Engineer: The target is a DUF11 domain-containing protein from Arthrobacter.

Target sequence: MTEPPSESSPPTTAPSLPTDVSTSLNAIDALQDHTCAAGPDGQWTFKGTLVNSSDKAKTYTVAIAVTVGAAVQGHALITETVQAGKSAEVSAENFAKTTGQTGTCEPVVSVEDAS

Starting minibinder: SKYRVYYLFFEKYVKKVAARNPERAKKITEEFQKAMEETIKEYDDENEIFDKILSIALQLAKQ

The two are predicted to dock like this:
């Protein structure tokens, strides 16, 4: 069998946009004290702190993209499990490059229960 | 689970379109879902899938 071993493959229950995402899965508020900036060489670094103020362990996915207009200059995807009441630092270095153009960096964060 | 962040990026950009044209926002949401499913099927590398899906979301929202 050449099928991938994945329940994460396109299931018949592909998520309906956008109602499932905007309310229960968005955890941007957990990403505190974050920075995303290009250094002198045009390489982008992201740093931030995930704060889990809940009483359950959570797995966070932080996705960061740098864009110039509609053109993606690079991205990073970070997965981090944070225990109840704890914080974790997350970072991505050299994940995008711009040369003389104004880039926009916008993180998004999703969350799910760890198990 | 990683697919959830794709929808968050798309939602961020679709909000701009929805403010101007809610009917169009519905249409591009359907187009995005179809394009995402096609991209996931075509590629195996999750970083490559993410890059493609993000580019699609940005282009759909820009129109």

Analyst: Every structure and outcome here is a computed prediction rather than a measurement.

Engineer: The first candidate is F9Y, in the binder's first helix, where F9 rests against target A63, I64, A65 and V108. Is the binder worse for it?

Analyst: No, it is predicted to bind better, and becomes the working design. Y9 lies against target A63, E106 and V108 and hydrogen-bonds to the backbone of A63, A65 and E106. Binder D51 also gains a hydrogen bond to target H75. The tyrosine probably helps by keeping an aromatic ring while adding a hydroxyl that satisfies backbone polar groups.

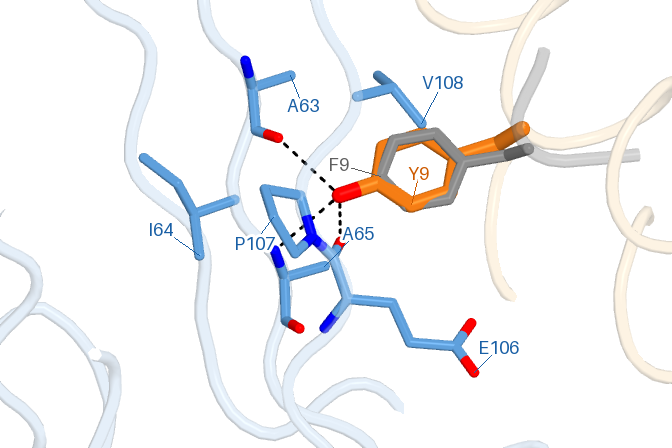
F9Y, with the old side chain gray, the new one orange, and target residues including A63, A65, E106 and V108 blue. In every panel, a dashed line is a polar contact in that particular model; the discussion ignores those that don't recur across predictions.

Engineer: Y9D replaces that ring, and its links to the target backbone, with aspartate. Which binds more tightly, this candidate or the working design?

Analyst: The working design, by a wide predicted margin. The candidate has no reliable pose. Aspartate is probably too short to reach those partners, and its charge would be costly near target E106.

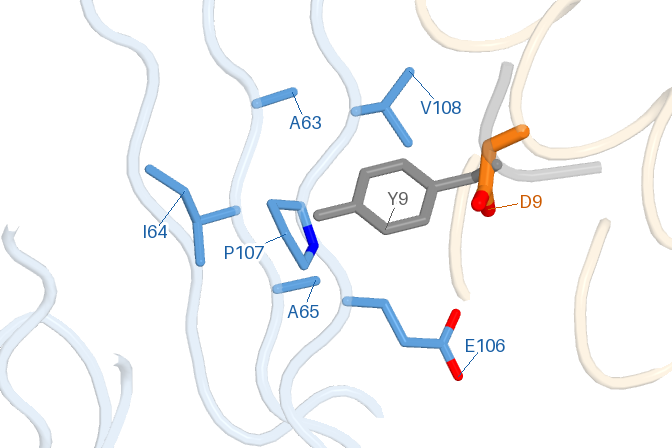
Y9D beside target A63, A65, E106 and V108.

Engineer: Binder S55, in the third helix, hydrogen-bonds to the backbone of target A70. Does S55M improve binding?

Analyst: No, predicted binding is worse. The binder's placement is uncertain, but methionine has no hydroxyl, so losing that bond is a plausible cause.

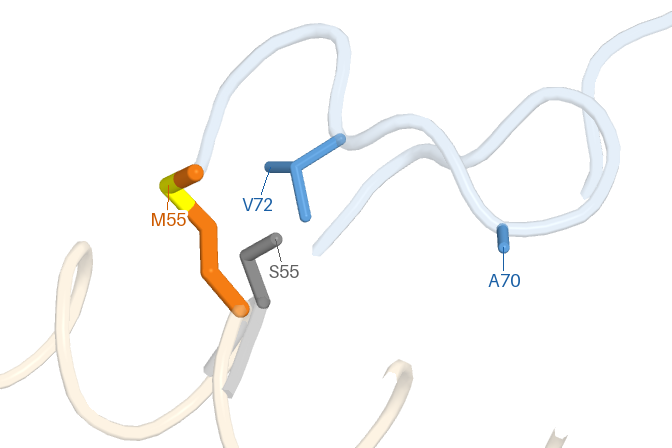
S55M near target A70 and V72.

Engineer: Y9V puts valine where tyrosine meets target A63, A65, E106 and V108. Does that weaken binding?

Analyst: Yes, it is expected to bind worse, and no dependable pose emerges. Valine is hydrophobic, but presumably cannot replace the ring's reach or the hydroxyl's bonds.

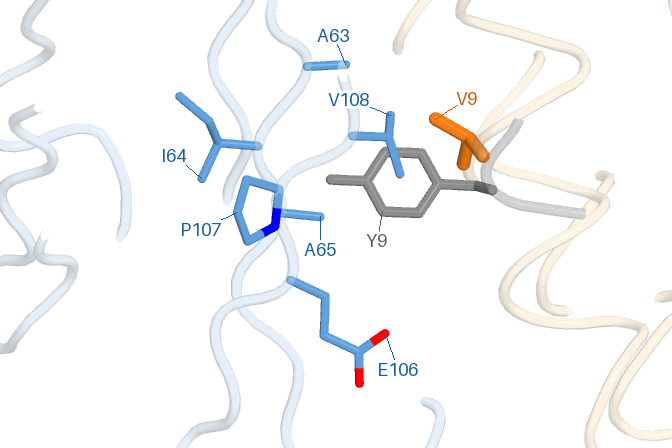
Y9V among target A63, A65, E106 and V108.

Engineer: Binder V5, in the first helix, touches target T61, A63 and V108. Which holds tighter, V5T or the working design?

Analyst: The predictions favor the working design, and leave the candidate's contacts unresolved. Threonine has nearly valine's shape but trades a methyl for a hydroxyl, which may suit this largely nonpolar patch poorly.

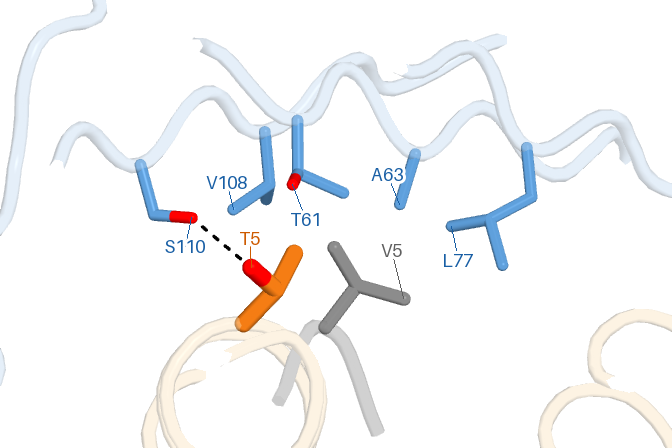
V5T with target T61, A63, L77, V108 and S110.

Engineer: Binder L54, in the third helix, leans on target V72. Is binding better with L54V?

Analyst: Yes, far better in the prediction, so the swap joins F9Y in the working design. V54 still touches target V72, and binder K12 picks up a salt bridge to target E106. A shorter side chain may let the helices settle more snugly, though the contacts hardly explain so large a gain.

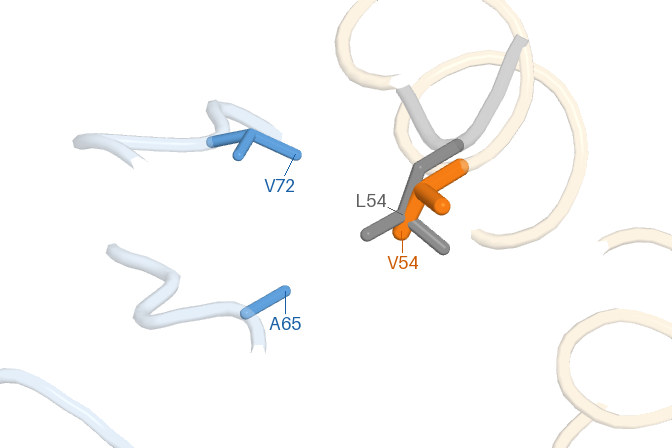
L54V beside target A65 and V72.

Engineer: With V54 in place, Y9V again removes the tyrosine bonded to target A63, A65 and E106. Is this candidate a worse binder?

Analyst: Yes, its computed binding is far worse. V9 makes no lasting contact, binder V5 loses target V108, and binder Y13 loses target E106. The tyrosine seems to hold neighboring parts of the helix against the target too.

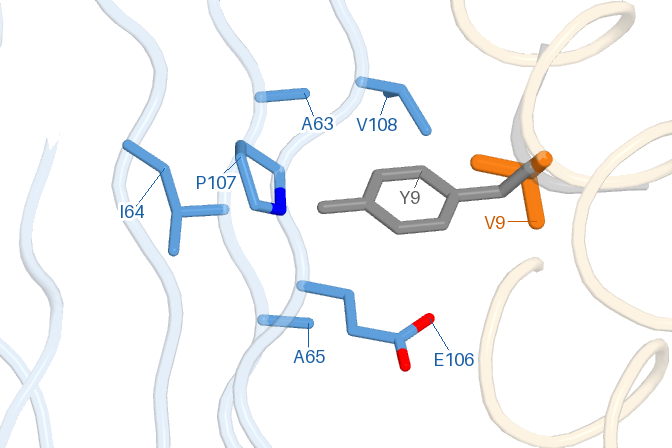
Y9V with target A63, I64, A65, E106, P107 and V108.

Engineer: Binder Y13, a helical turn along, touches target E106 and hydrogen-bonds to it. Which binds more tightly, Y13F or the working design?

Analyst: Y13F is predicted to, and it is carried forward. F13 still lies against E106 without the hydrogen bond, while binder V5 loses contact with target V108. Perhaps that bond does not repay the cost of stripping water from its partners, but the contacts alone do not explain the gain.

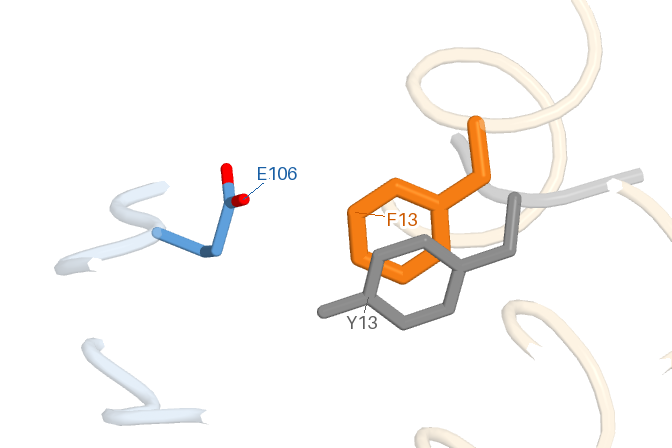
Y13F next to target E106.

Engineer: Binder Q33, in the second helix, sits against target L17. Does Q33R bind better?

Analyst: No, the modelled binding is much weaker. R33 keeps no consistent contact with the target. A longer, charged side chain may be hard to accommodate beside that leucine.

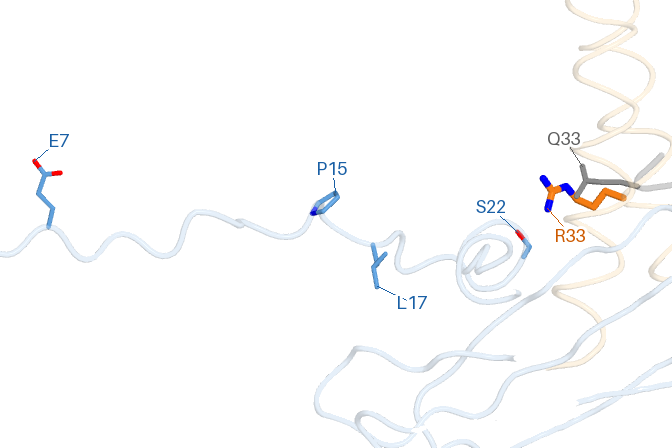
Q33R with target E7, P15, L17 and S22.

Engineer: In the same helix, binder T29 touches target P18. Is the binder worse after T29I?

Analyst: Yes, far worse by prediction, with no trustworthy pose to inspect. The added bulk or the lost hydroxyl could be responsible, and this swap cannot separate them.

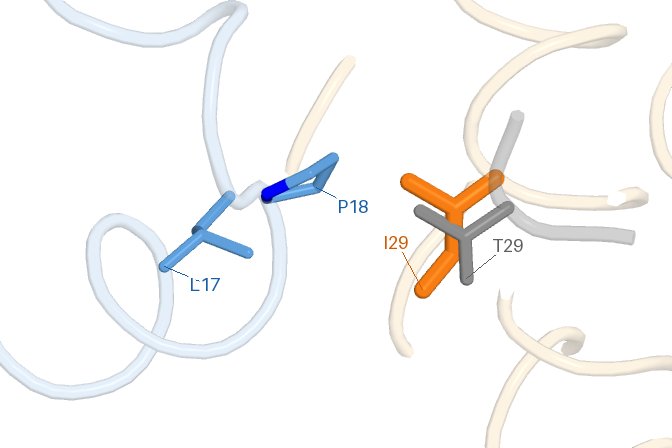
T29I near target L17 and P18.

Engineer: S55N offers another polar side chain where serine bonds to the backbone of target A70. Does the candidate or the working design bind more tightly?

Analyst: The working design, by a large computed margin. N55 only grazes target A70 and V72, and the bond is gone. New contacts appear elsewhere, including a hydrogen bond from binder E11 to target S22, but binder Y9 loses its hold on target A63 and its packing against E106. Since methionine also fares worse, the position probably needs serine's small size as well as its hydroxyl.

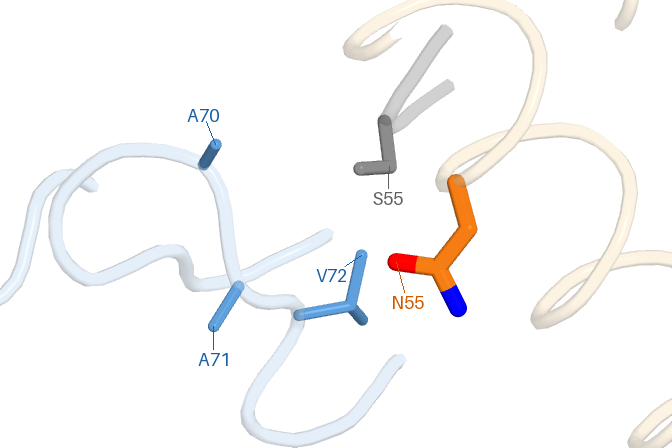
S55N beside target A70, A71 and V72.

Engineer: Binder F50, in the third helix, covers target A63, H75 and L77. Does F50D improve binding?

Analyst: No, it is predicted to be far worse, and the binder cannot be placed with confidence. Aspartate likely leaves that mostly hydrophobic surface uncovered while bringing a charge that prefers water.

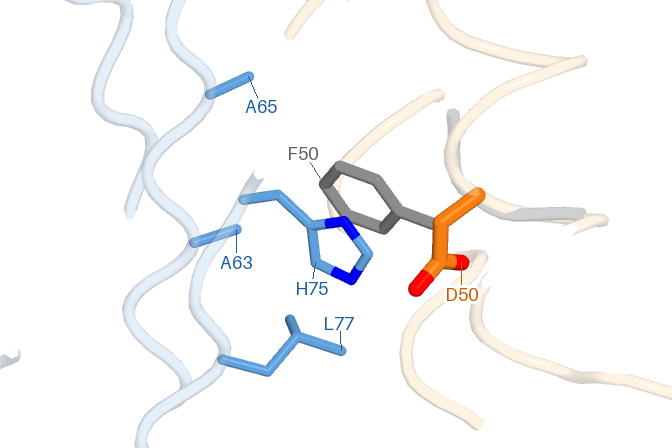
F50D laid onto the earlier design's pose, with target A63, A65, H75 and L77.

Engineer: Binder K2, in a loop at the start of the chain, has no stable target contact. Does K2N make binding worse?

Analyst: No, predicted binding improves, and the working design takes on K2N. N2 just brushes target L77, and binder E11 gains a hydrogen bond to target S22. Asparagine often caps the start of a helix and might steady the first one here, though that is conjecture.

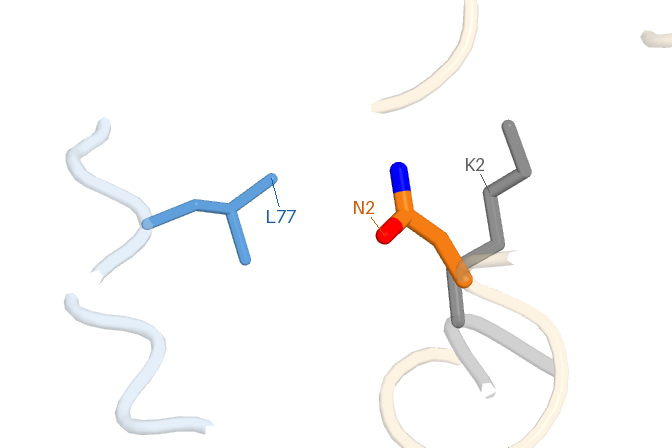
K2N near target L77.

Engineer: With N2 in place, F50D again removes the ring from target A63, H75 and L77. Which version binds more tightly?

Analyst: The working design is expected to, by a long way. Again there is no reliable pose, which fits a need for hydrophobic bulk here.

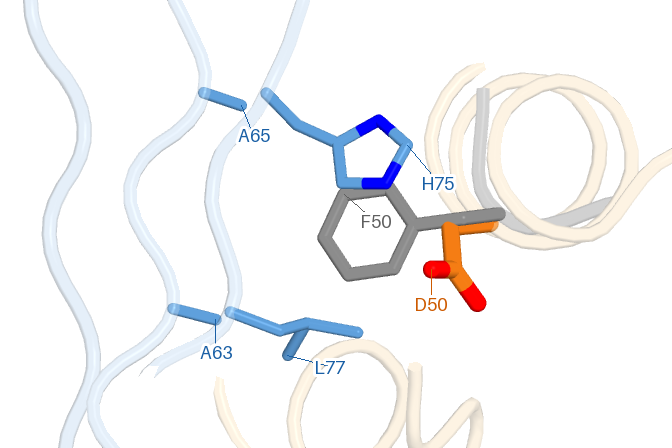
F50D overlaid on the earlier design's pose, beside target A63, A65, H75 and L77.

Engineer: R20E reverses a charge in the binder's first helix, where R20 has no regular target partner. Is binding better?

Analyst: No, it is predicted to be about the same, so R20 stays. E20 finds no regular partner either, which probably explains the indifference.

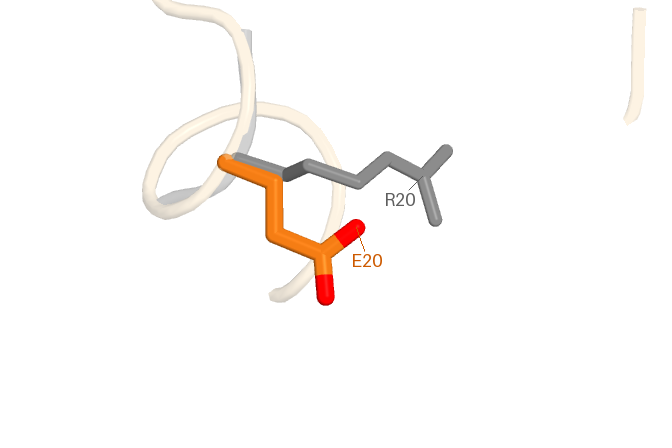
R20E, with the old binder laid onto the new pose and no target residue close enough to draw.

Engineer: Binder V5 now touches only target A63. Is the binder worse with V5I?

Analyst: No, modelled binding is about equal, and V5 stays. I5 reaches target T61 and V108 as well as A63. The site seems to tolerate a slightly larger nonpolar group without rewarding it.

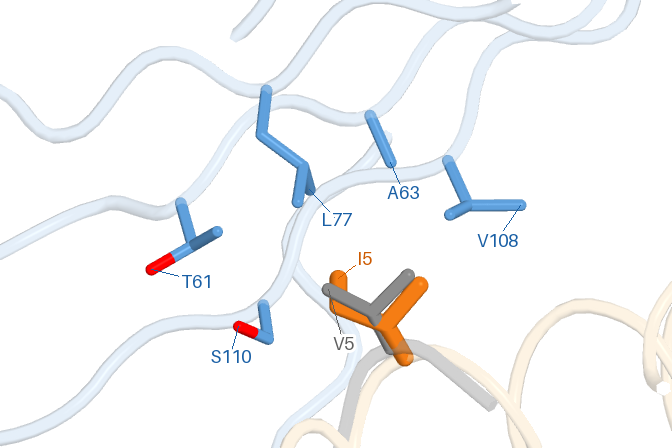
V5I among target T61, A63, L77, V108 and S110.

Engineer: Which design comes out best overall?

Analyst: The one carrying K2N, F9Y, Y13F and L54V. It is predicted to bind far better than the start, with a confidently modelled interface.

Its sequence: SNYRVYYLYFEKFVKKVAARNPERAKKITEEFQKAMEETIKEYDDENEIFDKIVSIALQLAKQ

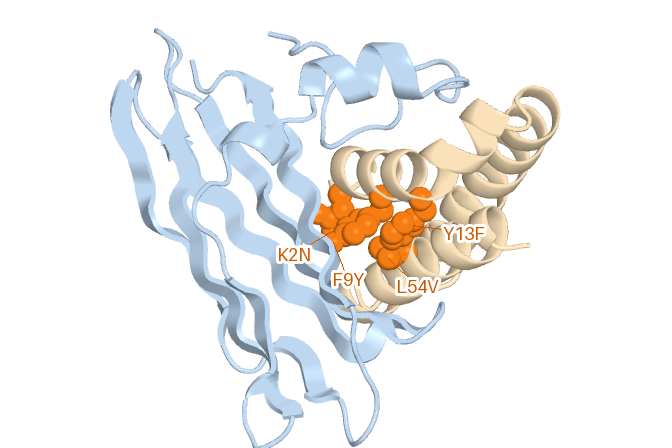
The whole final complex, with the target pale blue, the binder pale orange, and side chains that differ from the start as orange spheres.

Engineer: What does this target want from a binder?

Analyst: In the binder's first helix, the predictions favor tyrosine at position 9, bonded to the backbone of target A63, A65 and E106. Around it they favor valine or isoleucine at 5 and phenylalanine over tyrosine at 13. Binder L8 meets target V108, and binder R4 and K12 form salt bridges with target E112 and E106, though no swap tests those three.

In the third helix, they favor a hydrophobic ring at 50 over target A63, H75 and L77, compact valine at 54 against target V72, and serine at 55 bonded to target A70. At binder position 2, asparagine is preferred to lysine.

They argue against short side chains at binder position 9, aspartate at 50, threonine at 5 and larger residues at 55. They also disfavor isoleucine at 29 and arginine at 33, where the second helix faces target L17 and P18.